Researcher: The target is a member of the 8.9 kDa family from Rhipicephalus ticks, possibly a single domain, and the binder is a 92-residue minibinder.

Target: MTKFRTYLVVLITATLFLAELSWQATPYKKGKCYFKGKFYEPGEKIYTKPCSIWSCIKTSSTHSYVFGKTCPLPAIRPGCKLSPTKEGIFPKCCPDILCP

Starting binder: GRKYYFYFYIYPQGPEPPTKEDKRKILEQLKKEFREQLREFRERYPRELLLLEKEIEKMTPEEFIKKFPIEMYKKKDGDDEIYIIRIIVSLP

Predicted complex (target, then binder):
Amino acid sequence: MTKFRTYLVVLITATLFLAELSWQATPYKKGKCYFKGKFYEPGEKIYTKPCSIWSCIKTSSTHSYVFGKTCPLPAIRPGCKLSPTKEGIFPKCCPDILCP
Amino acid sequence: GRKYYFYFYIYPQGPEPPTKEDKRKILEQLKKEFREQLREFRERYPRELLLLEKEIEKMTPEEFIKKFPIEMYKKKDGDDEIYIIRIIVSLP
């Protein structure tokens, strides 16, 4: 029997976007964000591997969220490939598209 | 056609369920971040895709979500829950 982690993946159309967001119980401090064991102030940026950036964003006096983004990926033509992740932080670390 | 994929992530947090206005602010942030990524990576994109950035600037959040196929996936790993958002732009 292989080990597995439970992933619940629900494909949601744009019309359901606003209805499907929920707030989770997490460690809470008013006006801050909790992310990977630490609290952050609104406006703080967090850089993680691989080449990702996260931000703490406040929506009200009591609500916040952590917003993240990674490097965008176009469809890659046959014969092209991605370089390794580059040095630096997002977006400088994003791979180049290498074609012959 | 050609497809371009954009990925964003949201960890919503708070002691109470979000209001409609909280959700609208998240959508406005998503619109803003998508525009910024189009600008940040403009050298990789055809002119048609870059003109889209200017059109999006003029949209309300409601117009934005109607125009683009925005997919949202909820990922749960133990007690953690994250929303993964994929925006797909298709060109001929």
């Amino acid at each position: 029997m292989t080990k597995f982690r439970t992933y619940l993946v629900v494909l949601i159309t744009a019309t359901l976007f606003l209805a499907e967001l929920s707030w989770q119980a997490t460690p809470y401090k008013k006006g801050k964000c909790y992310f990977k064991g630490k609290f952050y102030e609104p406006g703080e940026k967090i850089y993680t591997k691989p080449c990702s950036i996260w931000s703490c964003i406040k929506t009200s006096s009591t609500h916040s969220y952590v917003f993240g983004k990674t490097c965008p990926l176009p469809a890659i033509r046959p014969g092209c490939k991605l370089s390794p992740t580059k040095e630096g932080i997002f977006p400088k670390c994003c791979p180049d598209i290498l074609c012959p | 056609g050609r497809k371009y994929y954009f990925y964003f992530y949201i960890y919503p947090q708070g002691p109470e369920p979000p209001t409609k206005e909280d959700k609208r602010k998240i959508l406005e942030q998503l619109k803003k971040e998508f525009r910024e990524q189009l600008r940040e990576f403009r050298e990789r994109y055809p002119r048609e895709l870059l003109l889209l950035e200017k059109e999006i600037e003029k949209m309300t959040p409601e117009e934005f979500i109607k125009k683009f196929p925005i997919e949202m996936y909820k990922k749960k790993d133990g007690d953690d829950e994250i929303y993964i958002i994929r925006i797909i732009v298709s060109l001929p």

Where does it sit?

Modeller: Its first strand pairs with the target's backbone between S64 and A75, with a helix alongside. These structures and outcomes are all model predictions, and real binding may differ.

Researcher: If we introduce P17I/Y83A into the binder, should we expect improvement?

Modeller: No, expect no meaningful change. I17 keeps the backbone hydrogen bond to target H63. A83 gives up tyrosine's hydrogen bonds to target E20 and S22 but lies against F17 and L21, so those bonds seem dispensable here. The start remains the incumbent, our best so far.

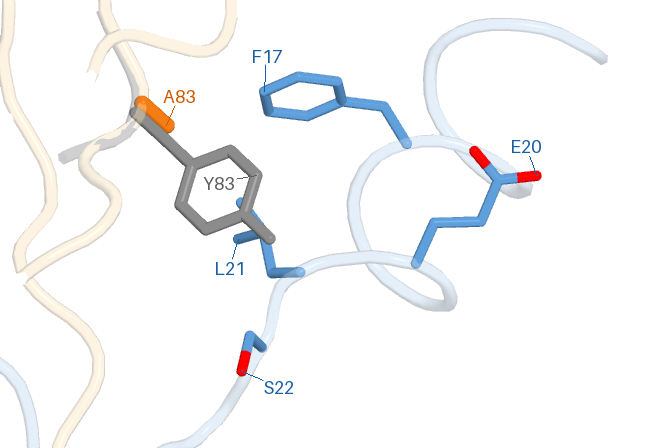
Y83A beside target F17, E20, L21 and S22, with the old side chain gray, the new one orange and the target blue. In every panel, a dashed line is a polar contact in that particular model; a bond that most other predictions lack is treated as absent in the text.

Researcher: Rate Y11W/Y45E: helps, hurts, or neutral?

Modeller: It is predicted to help and becomes the incumbent. On the first strand, W11 keeps target F35 and its backbone pairing with V66, trading side-chain contact with W54 and V66 for T26 and Y34. The broader ring may suit this aromatic patch. Loop residue 45 shifts from target P72 to I97, and binder R44 gains a salt bridge to target D96. Either mutation could be responsible.

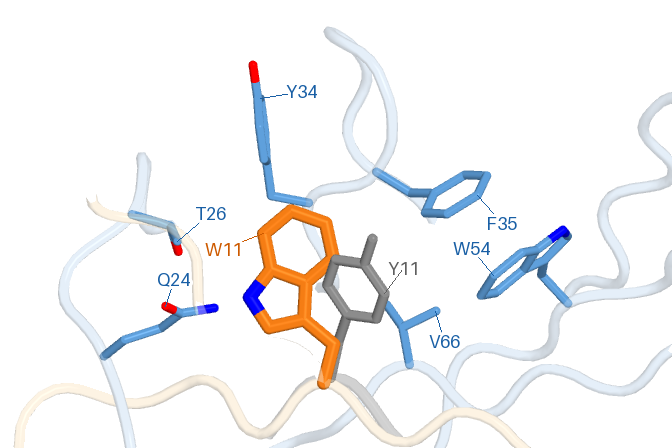
Y11W among target T26, Y34, F35, W54 and V66.

Researcher: Does E16A/E36S/E40K/Y73R raise, lower, or preserve binding?

Modeller: It preserves predicted binding. Loop residue 16 bonds to target H63 through its backbone, which alanine does equally well. S36 loses a salt bridge to target K69, though binder E33 still supplies one. Positions 40 and 73 had little contact to lose.

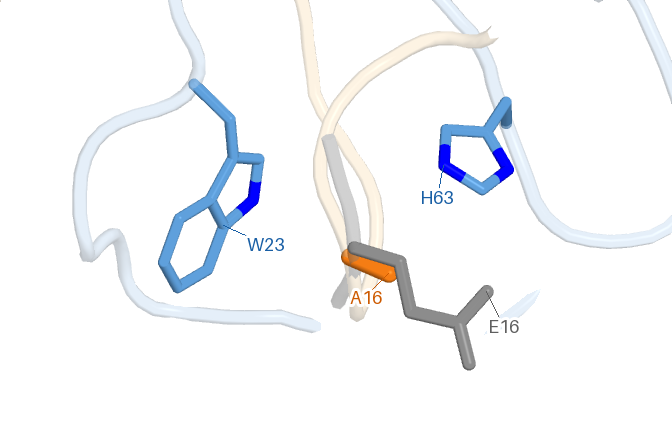
E16A near target W23 and H63.

Researcher: How does P15L/E33R/E40K/F41Y compare with the incumbent in affinity?

Modeller: It falls short in the prediction. On the first helix, R33 replaces the salt bridge to target K69 with neighbouring positive charges, a plausible cause. But L15 also loses target T62 and H63, Y41 loses I97, and K40 makes no lasting contact.

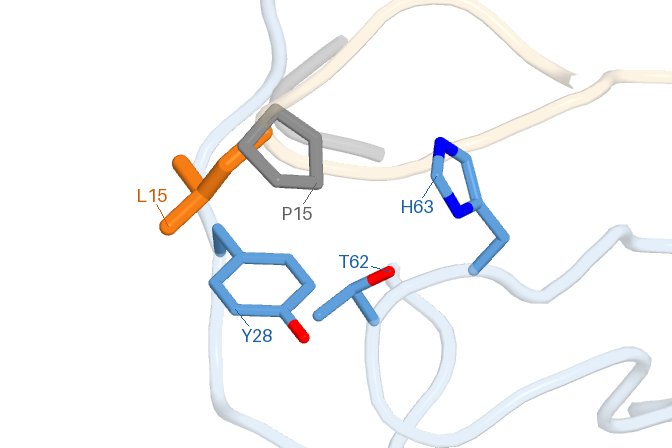
P15L beside target Y28, T62 and H63.

Researcher: Should I65E/D80E be avoided?

Modeller: Not necessarily; it is predicted neutral. On the third helix, E65 still meets target F17 and exchanges A14 for L18, so this position apparently tolerates charge. Residue 80 only grazes the target either way.

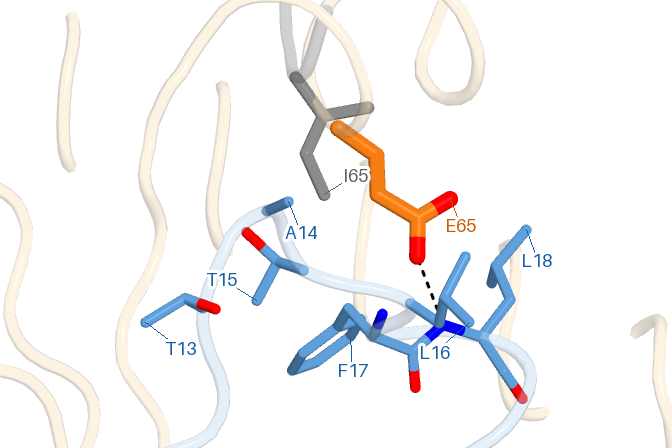
I65E near target A14, F17 and L18.

Researcher: Should we expect F8L/P12E to improve the binder?

Modeller: No, expect a decline. Both sit in the first strand. L8 keeps target K69 but loses the aromatic partner F67, while E12 merely brushes the surface where proline rested on target S22 and W23. Either loss of packing could explain it.

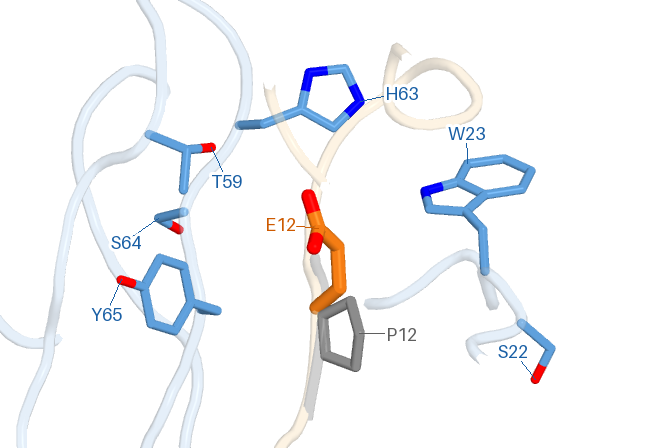
P12E near target S22, W23, H63 and Y65.

Researcher: Does D77Q/I85Q help, hurt, or do neither?

Modeller: It is predicted to hurt. Residue 77 has no lasting contact either way. On the third strand, polar Q85 loses isoleucine's contact with target F17. Binder M72 loses F17 too, and binder Y83 loosens, suggesting that a hydrophobic cluster is disturbed.

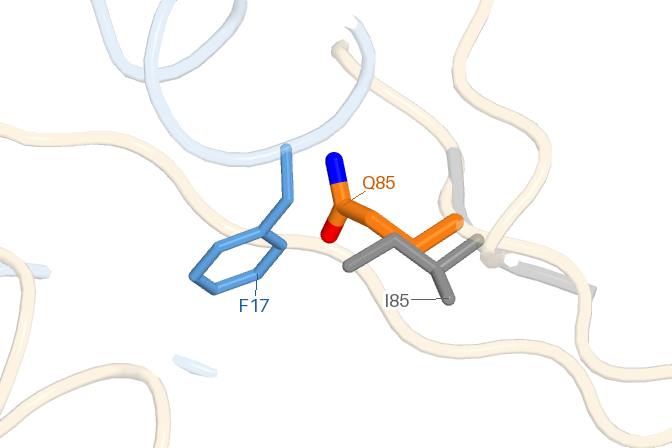
I85Q beside target F17.

Researcher: Does F41V/E62L raise, lower, or preserve binding?

Modeller: The model expects it to be preserved. V41, on the first helix, loses target I97 but keeps P72, so a small hydrophobic group may suffice. L62 only skims target L18.

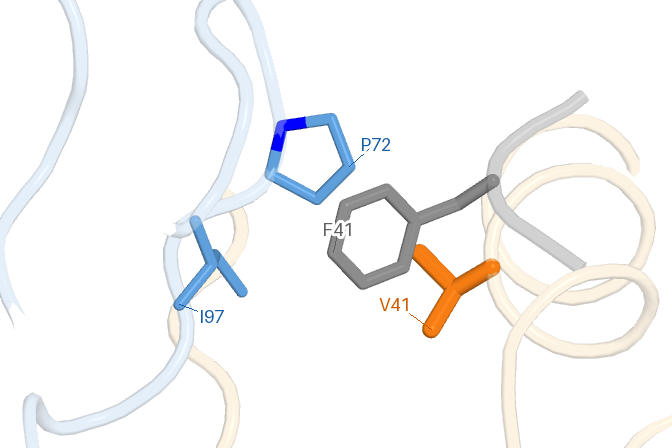
F41V near target P72 and I97.

Researcher: How does K23I/I65D/M72I/K75E compare with the incumbent?

Modeller: Its predicted affinity matches closely. I23 trades target L18 and L21 for L16, D65 moves from A14 and F17 to Y7 and L8, and I72 from F17 and E20 to L11, I12 and T15. E75 stays clear. The target's N-terminal region seems able to settle in more than one way.

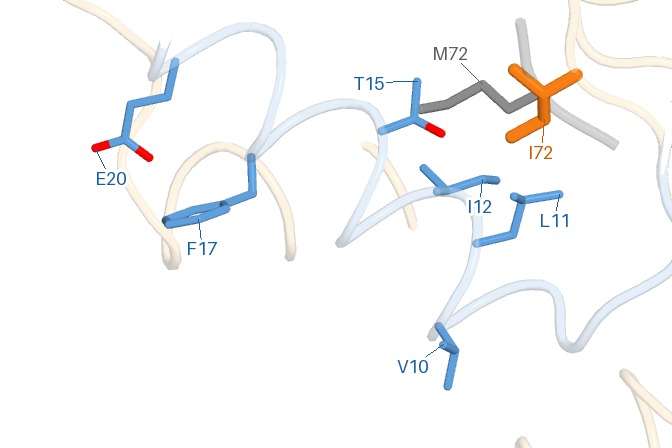
M72I with target L11, I12, T15, F17 and E20.

Researcher: Should K25R/E62D be avoided?

Modeller: Not necessarily; the prediction is neutral. Like lysine, R25 reaches from the first helix to rest on target T59 and hydrogen-bond to its backbone. Residue 62 stays out of contact.

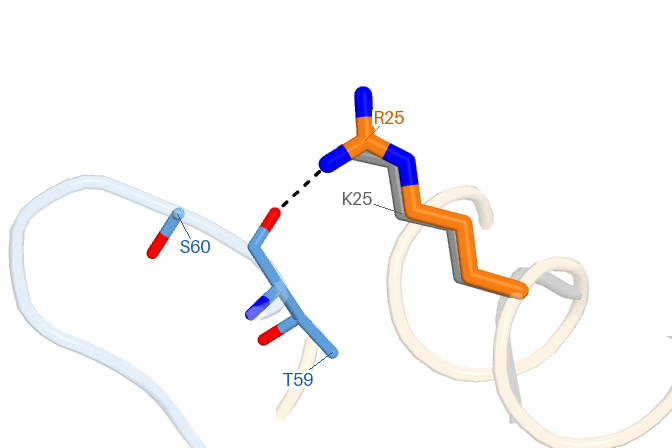
K25R beside target T59 and S60.

Researcher: If we introduce R2Q/Y4W/Q29K/I84V, should we expect improvement?

Modeller: Yes, improvement is expected, and this becomes the incumbent. Q2 gains hydrogen bonds to target R77 and the A75 backbone, where arginine had no stable contact. W4 spreads from target P74 onto P72, L73 and I97, a nonpolar surface suited to a large ring. K29 keeps glutamine's contacts with target I57, Y65 and F67, and residue 84 stays clear. Positions 2 and 4 are plausible contributors, but neither is isolated.

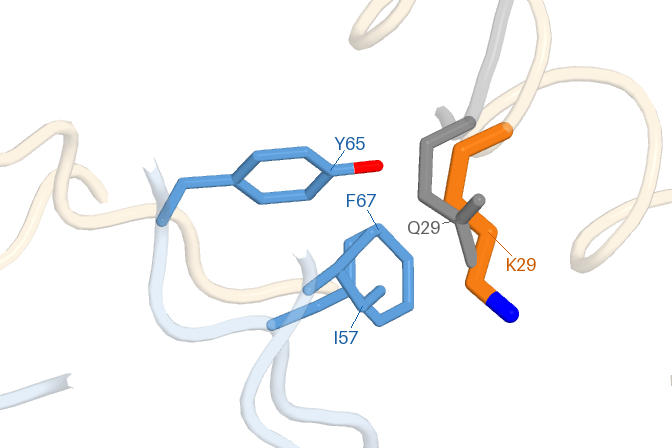
Q29K against target I57, Y65 and F67.

Researcher: Rate Y7H/P15Q/E33D/E36Q: helps, hurts, or neutral?

Modeller: Neutral, by prediction. H7 retains backbone pairing with target T70, D33 retains the salt bridge to K69, and residue 36 still just grazes K69. Q15 loses target T62 and H63, as leucine did, which points suspicion for that earlier decline toward the other mutations, especially E33R.

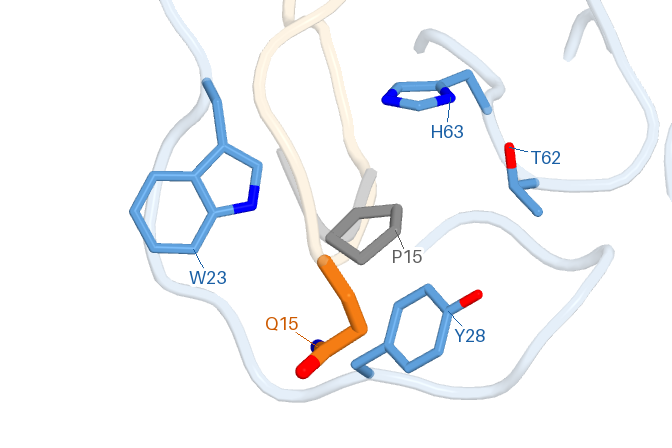
P15Q near target Y28, T62 and H63.

Researcher: Does G14L/R44K raise, lower, or preserve binding?

Modeller: It lowers predicted binding. L14 lies against target W23 and H63 but loses glycine's backbone hydrogen bond to W23, and neighbouring binder P15 and E16 lose contacts, so leucine may distort the loop. K44 exchanges target P95 and I97 for a salt bridge to D96.

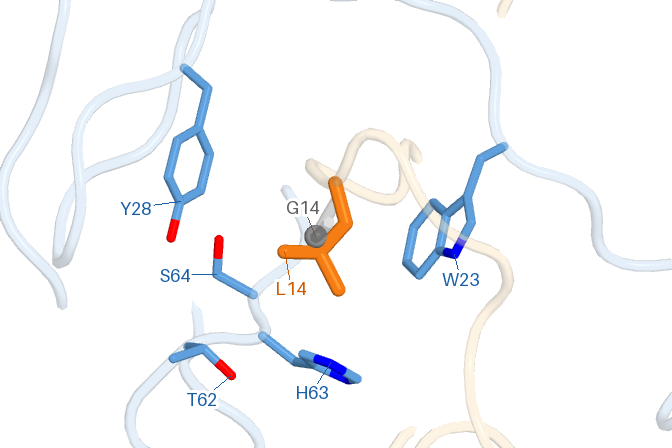
G14L beside target W23 and H63.

Researcher: Where does K25Y/K29R/R44K/Y83R stand against the incumbent?

Modeller: It is expected to bind less well. Y25 loses the hydrogen bond to target T59, K44 loses its contacts, and R29 keeps lysine's. R83 bonds only to the backbone of target E20. Since the alanine variant held up while touching target L21, losing nonpolar contact here may matter, though the blame cannot be separated.

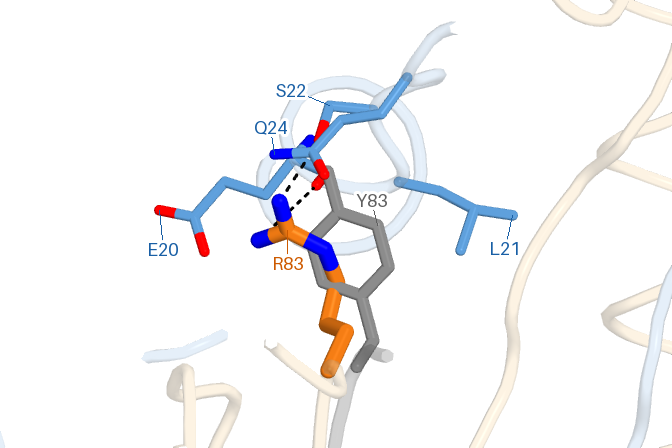
Y83R near target E20, L21 and S22.

Researcher: Should Y7V/P15Y/L30E/D79E be avoided?

Modeller: Yes, predicted binding drops sharply. E30 puts a charge where leucine packed from the first helix onto target F67, probably a costly exchange. E79 also loses its hydrogen bond and packing with target Y34, and Y15 loses H63. V7 keeps the backbone pairing with target T70.

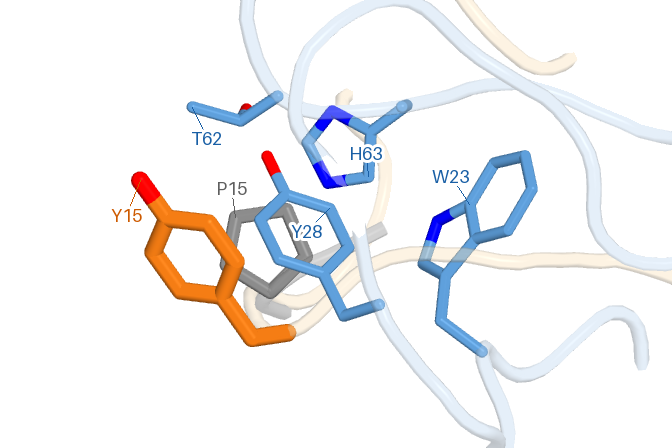
P15Y near target Y28, T62 and H63.

Researcher: Should we expect R44K/D80E to improve the binder?

Modeller: No, expect little change. E80 adds a salt bridge to target K36, while K44 loses I97 and only brushes P95. Unless these cancel, R44K seems an unlikely main cause of the earlier declines.

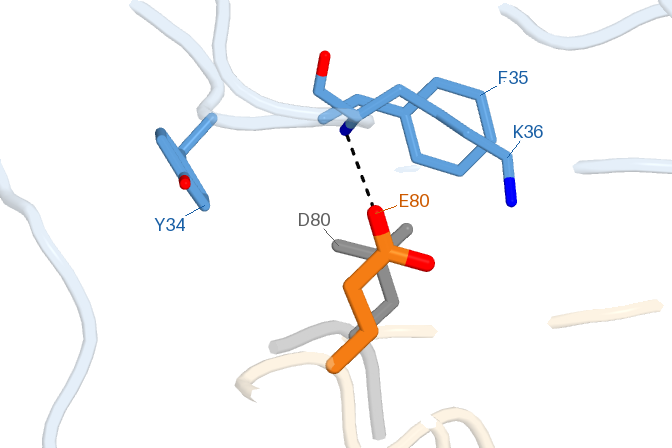
D80E beside target Y34, F35 and K36.

Researcher: Does E40V/I82Y help, hurt, or do neither?

Modeller: The prediction is neutral. V40 loses target P91. On the third strand, Y82 keeps target W54 but loses F35, which binder D80 picks up, perhaps compensating.

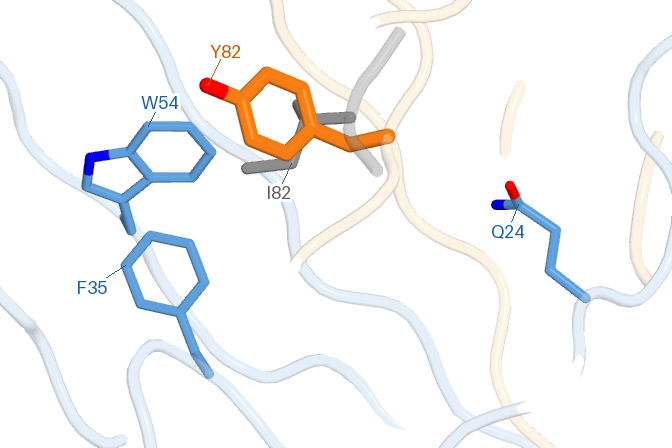
I82Y near target F35 and W54.

Researcher: Does W4Y/W11Y/G14T/K23R raise, lower, or preserve binding?

Modeller: It preserves predicted binding. Y4 retreats to target P74, and Y11 returns to F35, W54 and V66. Unlike leucine, T14 keeps a backbone bond to target W23, and it adds packing on Y28 and H63. R23 touches target L18 and A19 but loses lysine's hydrogen bonds. Either the tryptophans matter less than their contacts suggest, or the other mutations offset their removal.

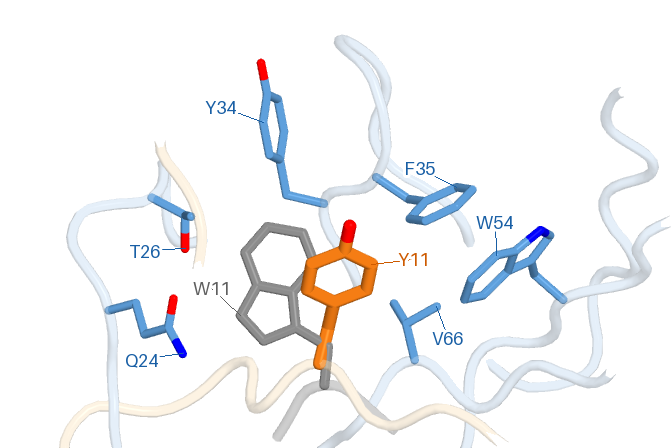
W11Y among target T26, Y34, F35, W54 and V66.

Researcher: Which design is best overall?

Modeller: The incumbent, carrying Y11W/Y45E and R2Q/Y4W/Q29K/I84V. It is predicted to bind better than the start, with a confidently modelled interface.

Final binder: GQKWYFYFYIWPQGPEPPTKEDKRKILEKLKKEFREQLREFREREPRELLLLEKEIEKMTPEEFIKKFPIEMYKKKDGDDEIYVIRIIVSLP

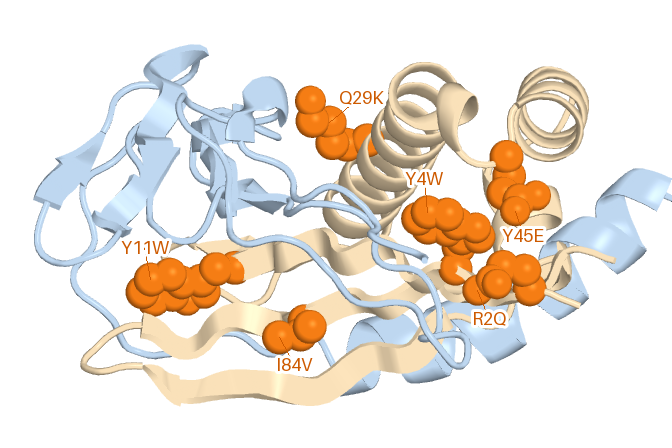
The final complex, with the target pale blue, the binder pale orange and side chains changed from the start as orange spheres.

Researcher: What does this target want from a binder?

Modeller: The predictions favor a strand paired with the target's S64 to A75 stretch, with tyrosine or tryptophan at binder positions 4 and 11. They favor covering target F67 with binder F8 and L30, keeping P12 and hydrophobic I85, and placing an acid at 33 opposite target K69. Binder position 14 seems to need a residue, such as glycine or threonine, that keeps the backbone bond to target W23. Neutral glutamine at 2 suits target R77, while binder positions 16, 36, 40 and 65 look tolerant.

They disfavor charge at binder 12 or 30, glutamine at 85, leucine at 8 or 14, and arginine at 33 or 83. Every variant combines mutations, so each of these preferences remains an inference.